The target is a blue (type 1) copper domain-containing protein from Myxococcota, possibly a single domain of it.

Target sequence: MRLPLALSVLLATTACGGDDGGGTAVDAPSSTVARVQCGGATIAGTVTAPGFAFTPMATTISVGQVVQFMMPATHNAISDEGLFTADFNATVCYRFDAARTYPFHCGPHGFTGTIVVQ

Starting nanobody, numbered sequentially along the chain: QVQLQESGGGLVQAGGSLKLSCTASGLISSIVSLGWFRQIARKKREFVASILVSSGRTNYLDSVKGRFIISRDDAKNTLYLQMNSLKPEDTAVYYCAAGLKLPVGGTLVDSEYWGQGTQVTVSS

Modelled complex:
Amino acid sequence: MRLPLALSVLLATTACGGDDGGGTAVDAPSSTVARVQCGGATIAGTVTAPGFAFTPMATTISVGQVVQFMMPATHNAISDEGLFTADFNATVCYRFDAARTYPFHCGPHGFTGTIVVQ
Amino acid sequence: QVQLQESGGGLVQAGGSLKLSCTASGLISSIVSLGWFRQIARKKREFVASILVSSGRTNYLDSVKGRFIISRDDAKNTLYLQMNSLKPEDTAVYYCAAGLKLPVGGTLVDSEYWGQGTQVTVSS
């Protein structure tokens, strides 16, 4: 008899509060990028800038995954659409909740990169 | 601690070609990236092309892809920009830049050095 399992389904309210699509942002508004703490996050990709280029230049992740930006003293990363920013000398993390490409650039230098969310 | 000297600029007709050179001297072993930037009159300096020293990976401004080629000659410590199919909108002062990582107190510190620029003028 598995009667106690049904009573423990307070966990189902947690699942029902989420989307059935498993990392798909169902019914989310157009807001698609959230700053998150890097500690405790599972990092799906890391963006650095070791010279006059982002490394990697394109970072491919799944919907709902987190990208870490680790910027040196000489480069920042600015979303072309104003959705995220990683400052000079900063390590910051963002979760991307919509399937699309997010372009960004270095402010002082103008070289570009992308986050490709699929 | 790095000196950069550009050359090869000049006047050229639209559709023509020029090859820019940038000779590096000083602490060249600390250079990790080299690049070309340009300043069009009354605009901010813009990125044109770069090359990472360790991998040779290149990056280009979209509007110059397929027309401009960045390359290096390590024996001469010289960076090149081959500019083909030139357009009047390519008229600018072109600058060479070097990105360095310098050891300071057991850590690496980022530094940048720039040349004085060379004028490229493309007539219609």
């Amino acid at each position: 008899m598995r009667l106690p399992l049904a009573l423990s389904v307070l966990l189902a309210t947690t699942a029902c509060g989420g989307d059935d699509g498993g990392g798909t942002a169902v019914d989310a508004p157009s807001s698609t990028v959230a700053r998150v703490q890097c500690g405790g996050a599972t990092i799906a990709g890391t963006v650095t800038a070791p010279g006059f280029a982002f490394t990697p230049m394109a970072t491919t992740i799944s919907v709902g995954q987190v990208v870490q930006f680790m910027m040196p003293a000489t480069h920042n990363a600015i979303s072309d659409e104003g959705l995220f920013t990683a400052d000079f000398n900063a390590t910051v993390c963002y979760r991307f909740d919509a399937a699309r490409t997010y372009p960004f650039h270095c402010g002082p230098h103008g070289f570009t990169g992308t986050i490709v969310v699929q | 601690q790095v000196q950069l000297q550009e050359s090869g600029g000049g006047l050229v007709q639209a559709g023509g070609s020029l090859k820019l050179s940038c000779t590096a001297s000083g602490l060249i072993s600390s250079i990790v990236s080299l690049g070309w930037f340009r300043q069009i009159a009354r605009k901010k300096r813009e990125f044109v092309a770069s090359i990472l020293v360790s991998s040779g990976r290149t990056n280009y401004l979209d509007s110059v892809k397929g027309r401009f080629i960045i390359s290096r000659d390590d024996a001469k410590n010289t960076l090149y920009l081959q500019m083909n199919s030139l357009k009047p909108e390519d008229t600018a002062v072109y600058y060479c830049a070097a990105g360095l990582k310098l050891p300071v107190g057991g850590t690496l510190v980022d530094s940048e050095y720039w040349g004085q620029g060379t004028q490229v003028t493309v007539s219609s």

All structures, and all calls on whether a mutation strengthened, weakened or maintained binding, were computed rather than measured.

## Trial 1: L34→V and D110→I

With L34→V in CDR1 and D110→I in CDR3 of the starting nanobody, computed binding went down. Position 34 only grazed the target's F52, whether leucine or valine. D110 had hydrogen-bonded to the backbone of target A73 and rested against T74, whereas isoleucine, with no polar group to offer, merely brushed T74 and P50. That loss is the likelier cause, although the pair was not separated. The starting design remained the template, the best design so far.

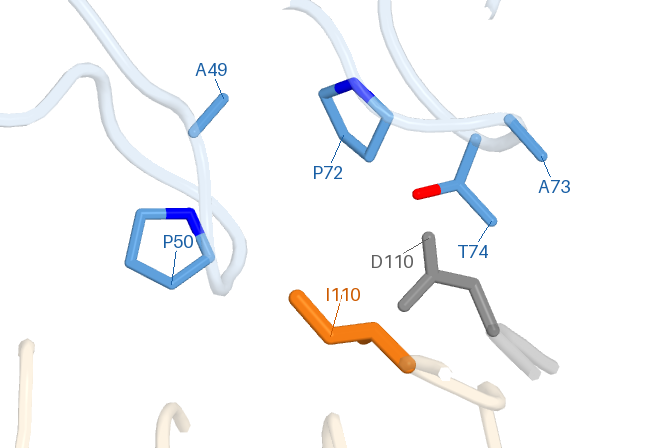
D110→I near target A73 and T74, with the old side chain in gray, the new one in orange and target residues in blue. Dashes in these pictures mark polar contacts in a single prediction; only those that persist from model to model count as bonds in the text.

## Trial 2: S50→F and L52→W

Computed binding went down sharply when CDR2 received S50→F and L52→W. The binder's small S50 had fitted against target F52 and hydrogen-bonded to its backbone, while L52 lay loosely near target G51 and T55. The variant could not be placed reliably, so its contacts are unknown. Two large rings may have crowded this loop of the target, and phenylalanine has no hydroxyl to stand in for serine's. Both were dropped.

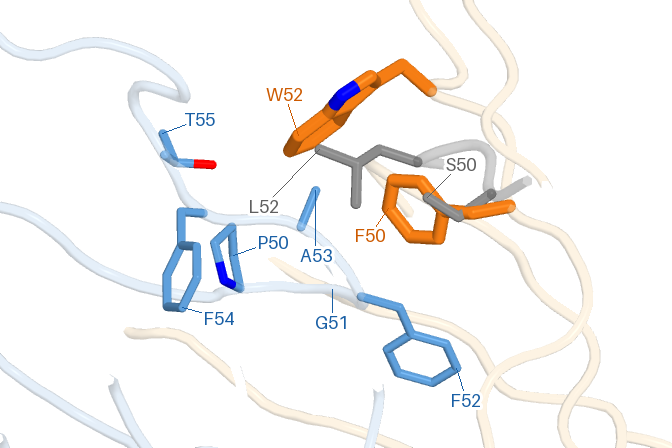
S50→F and L52→W beside the target stretch from P50 to T55.

## Trial 3: L34→M and N59→F

Pairing L34→M in CDR1 with N59→F in CDR2 sent computed binding down a long way. Methionine stayed at the fringe of target F52, as leucine had. N59 had leaned on target M57, but the phenylalanine settled on A53, and the whole nanobody shifted. Binder S33 lost its hydrogen bond to the backbone of target F52, and binder F47 came away from G110. The added bulk may have cost more elsewhere than it earned locally, and the template stood.

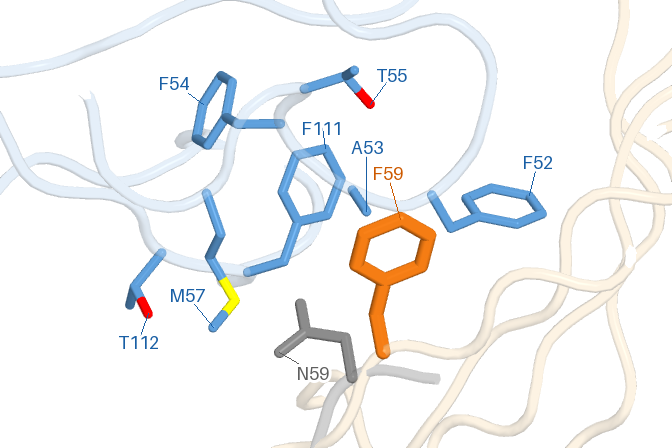
N59→F among target residues including F52, A53 and M57.

## Trial 4: E112→D

The single CDR3 mutation E112→D drove computed binding down steeply and was discarded. The glutamate had lain against target F52, T74 and H109 and hydrogen-bonded to H109. Aspartate has the same charge on a chain one methylene shorter, yet the model found no trustworthy arrangement for it. Perhaps the shortening removed useful packing and drew the carboxylate into a less favorable spot.

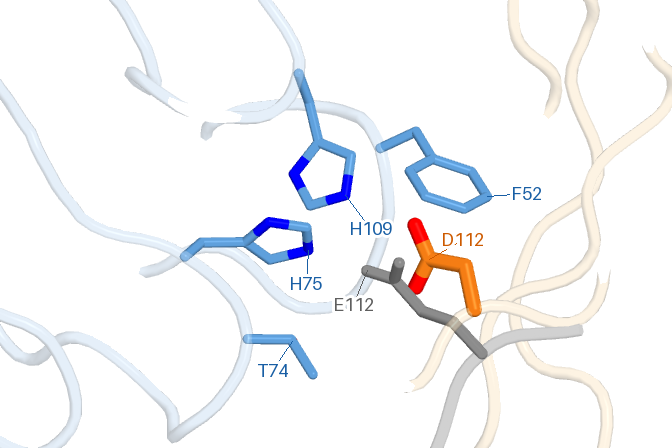
E112→D near target F52, T74 and H109, with the variant laid onto the earlier design's pose.

## Trial 5: D110→E and E112→Y

Two CDR3 mutations, D110→E and E112→Y, together took computed binding far down. D110 had engaged target A73 and T74, and E112 had engaged F52, T74 and H109. Again the docking was too uncertain to read new contacts from. A longer acid and a bulky ring could each have upset the fit around T74, and neither entered the template.

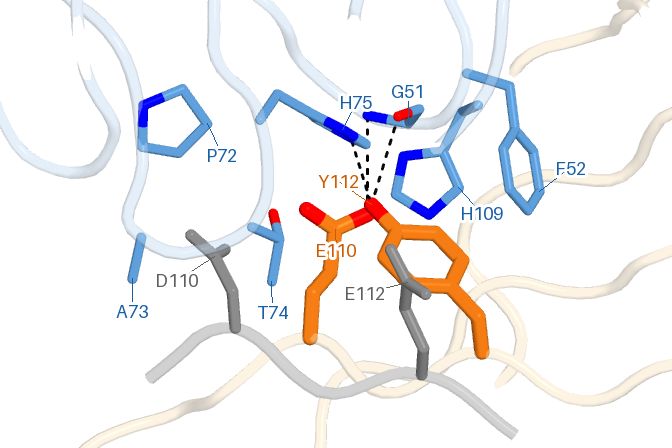
E112→Y and D110→E with target residues including F52, A73, T74 and H109.

## Trial 6: R57→E and V109→I

Computed binding went up with R57→E in CDR2 and V109→I in CDR3. The contacts do not explain why. Arginine had rested on target M57, glutamate only skimmed M57 and T55, and binder position 109 made no lasting contact before or after. The charge reversal or a change within CDR3 could have mattered, but neither was tested alone. Both mutations were carried into the new template.

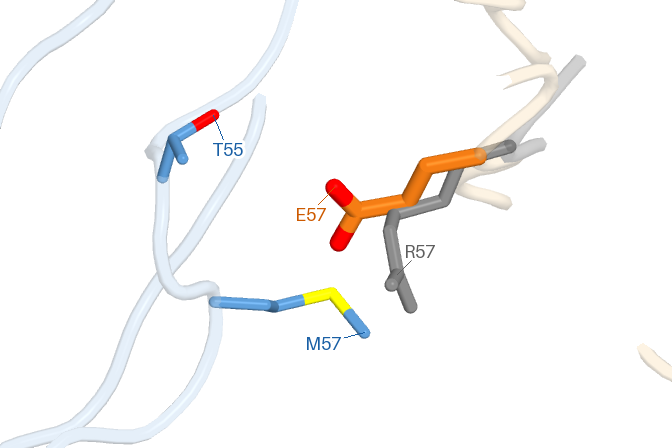
R57→E beside target T55 and M57.

## Trial 7: L52→F and S111→T

Adding L52→F in CDR2 and S111→T in CDR3 made computed binding go up. Where leucine had just reached the target, the binder's new F52 lay against P50, G51 and A53. Proline, glycine and alanine offer a compact surface that suits a flat aromatic ring. T111 picked up a light touch on target T74, and binder K101 came to rest on P50, while D110 gave up its hydrogen bond to the A73 backbone. The ring is the more plausible contributor, though the two were not separated, and both joined the template.

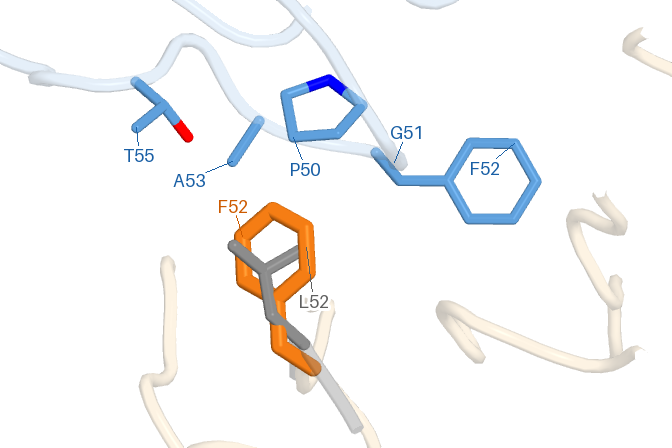
L52→F alongside target P50, G51 and A53.

## Trial 8: L34→W and A98→Y

L34→W in CDR1 came with A98→Y in CDR3, and computed binding went down. Despite their size, both rings remained as marginal to target F52 as the residues they replaced. Binder V32 took up contact with target P50 while K101 lost it, which suggests that the bulk rearranged the loops without adding useful surface. The template was unchanged.

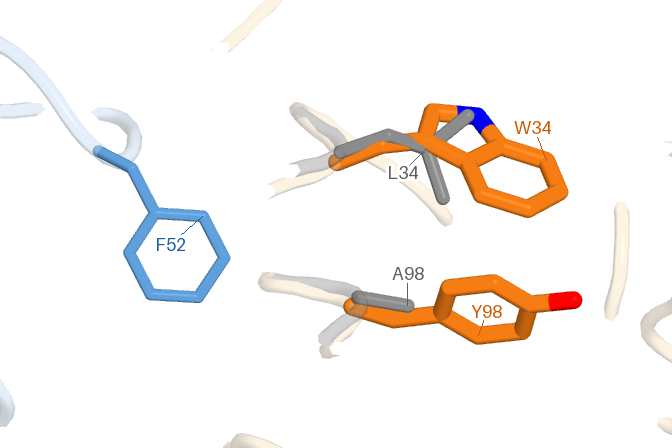
L34→W and A98→Y near target F52.

## Trial 9: A97→K and A98→T

At the start of CDR3, A97→K and A98→T brought computed binding down heavily. A97 had sat against target F52, with A98 at its edge. In the variant the nanobody docked differently, with lysine hydrogen-bonded to the backbone of target G107 and threonine making no consistent contact. A long, charged side chain probably could not fit where a methyl group had met the target's ring. Neither mutation was kept.

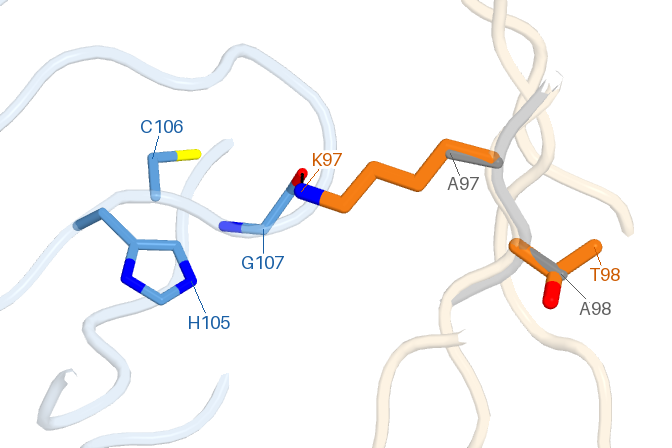
A97→K and A98→T with target H105, C106 and G107, the old binder laid onto the new pose.

## Trial 10: N59→F and A97→R

Computed binding went down by a wide margin with N59→F in CDR2 and A97→R in CDR3. The nanobody again took a different orientation. Position 59 moved from target A53 and M57 to F52 and H109, while position 97 left target F52 to lie on G107 and hydrogen-bond to its backbone. Each change echoed an earlier loss, so either could have been responsible, and the new contacts evidently did not compensate. The template stayed as it was.

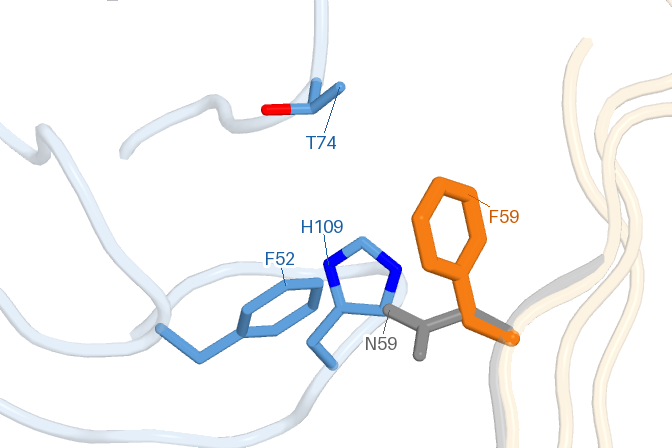
N59→F with target F52, T74 and H109, the old binder laid onto the new pose.

## Trial 11: D110→G

On its own, D110→G in CDR3 pulled computed binding down markedly and was not retained. Aspartate had lain against target T74, whereas glycine scarcely met T74 or A73. Binder E112 gained contact with T74, but K101 slipped off target P50. Since the aspartate's hydrogen bond to A73 was already gone, the cost may reflect lost packing and a more flexible CDR3.

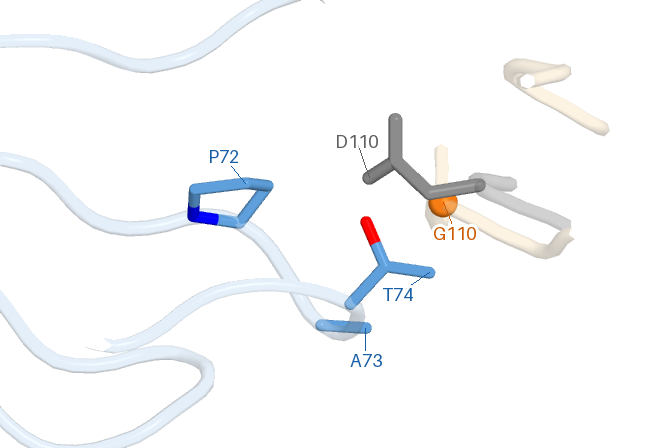
D110→G next to target P72, A73 and T74.

## Trial 12: F52→Y

Changing the binder's CDR2 residue by F52→Y made computed binding go down. Tyrosine preserved the ring's contacts with target P50, G51 and A53 and added hydrogen bonds to T55 and the A53 backbone, so the contacts alone do not account for the decline. One possibility is that those bonds failed to repay the cost of stripping water from the hydroxyl. The template kept phenylalanine.

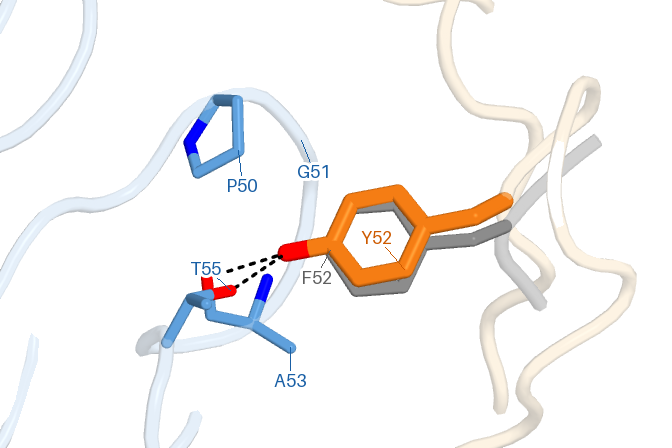
Binder F52→Y with target P50, G51, A53 and T55.

## Trial 13: G99→E

With G99→E alone in CDR3, computed binding went up. Glycine had made only a glancing contact with target F52. Glutamate extended along G51, F52, T74 and H75 and hydrogen-bonded to T74 and H75. It appears to have filled an open space, its methylenes supplying packing and its carboxylate meeting a hydroxyl and an imidazole, both natural partners. This variant became the template.

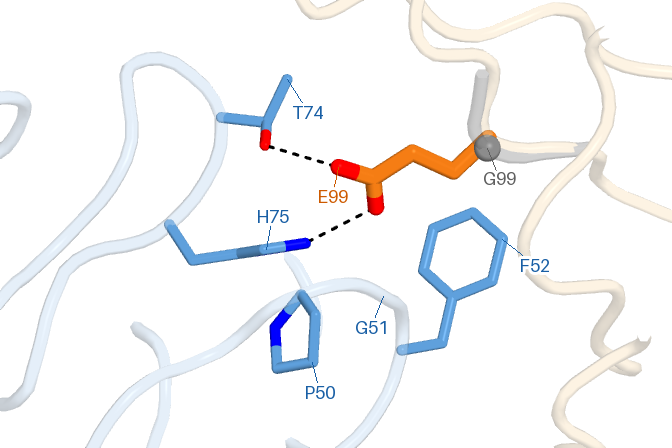
G99→E among target G51, F52, T74 and H75.

## Trial 14: E57→R and I109→E

Computed binding held about level after E57→R in CDR2 and I109→E in CDR3. Glutamate 57 had only brushed target M57, and the restored arginine hydrogen-bonded to T55 and the backbone of F54. Binder position 109 still had no stable contact, while L108 gained one with target A73 and D110 lost its own with T74. The changes may have offset one another, so there is no firm case for a particular charge at 57. The template was left alone.

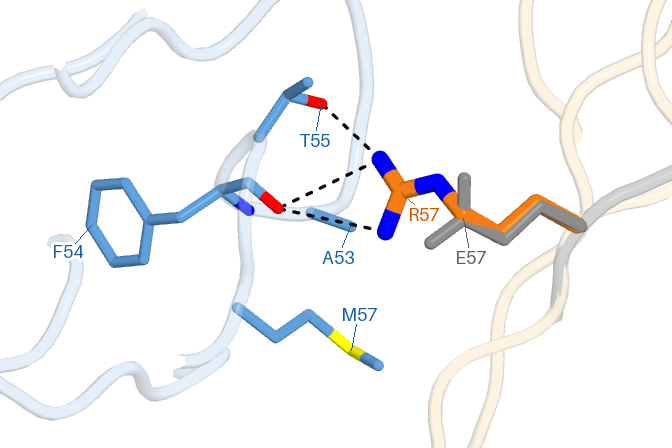
E57→R near target F54, T55 and M57.

## Trial 15: F52→R and E99→I

When the binder took F52→R in CDR2 and E99→I in CDR3, computed binding went down. Arginine held on to target P50 but not to G51 or A53, which the ring had covered. Isoleucine still lay against target G51 and F52 but gave up the packing and hydrogen bonds at T74 and H75. Both losses plausibly contributed, and neither mutation went forward.

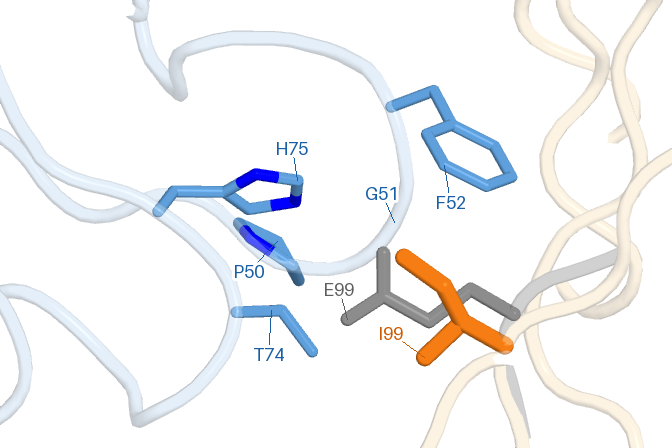
E99→I with target G51, F52, T74 and H75.

## Trial 16: T111→S and E112→I

T111→S and E112→I in CDR3 left computed binding essentially unchanged. Serine grazed target T74 just as threonine had. Isoleucine lost the glutamate's contact and hydrogen bond with H109, but lay against target F52 and T74. That bond was therefore dispensable in this setting, and nonpolar packing may matter more here than charge. The template was not replaced.

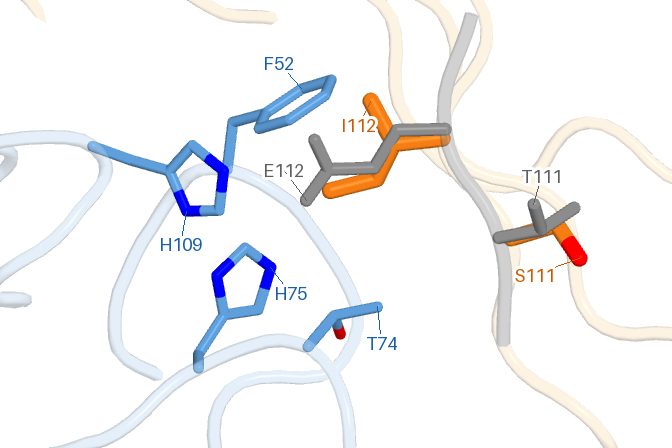
E112→I and T111→S near target F52, T74, H75 and H109.

## The best design and what the target wants

The best design was the template from trial 13, carrying L52→F, R57→E, G99→E, V109→I and S111→T. Its computed binding was far above that of the start, and its interface was modelled with confidence.

Final sequence: QVQLQESGGGLVQAGGSLKLSCTASGLISSIVSLGWFRQIARKKREFVASIFVSSGETNYLDSVKGRFIISRDDAKNTLYLQMNSLKPEDTAVYYCAAELKLPVGGTLIDTEYWGQGTQVTVSS

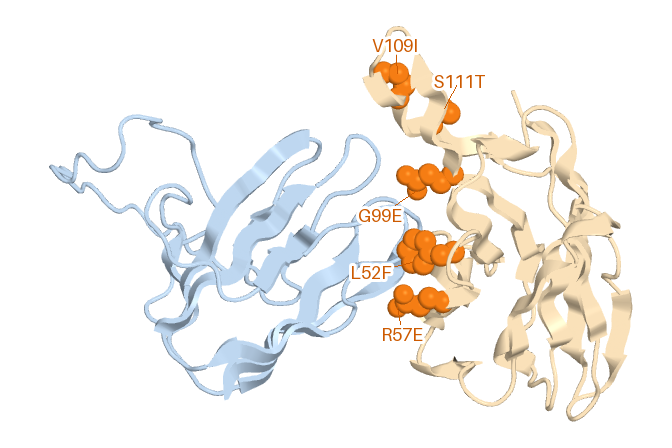
The whole final complex, with the target in pale blue, the binder in pale orange and the side chains that differ from the start as orange spheres.

The predictions favor a binder that closes around the target's F52. Serines at binder 33 and 50 hydrogen-bonded to its backbone, a small A97 met its side chain, and F37, E99 and E112 completed the surround. The framework also took part, with F37 on target H109, F47 on G110 and F111, and K44 hydrogen-bonded to the G107 backbone, although none of these was varied.

On either side, the predictions favor a plain phenylalanine at binder 52 over target P50, G51 and A53, and a glutamate at 99 reaching T74 and H75. They support keeping N59 against target A53 and M57, and aspartate at 110. Position 112 seems to need a medium-sized side chain that can lie on target F52, either glutamate or isoleucine, while 57, 109 and 111 showed no clear preference.

They argue against glycine at binder 110, aspartate at 112 and tyrosine at 52. On the weaker evidence of paired mutations, they also disfavor long basic residues at 97 and added aromatic bulk at 34, 50, 59, 98 and 112. Extra hydrogen bonds did not by themselves improve predicted binding, and the clearest gain came where a side chain both filled a gap and found polar partners.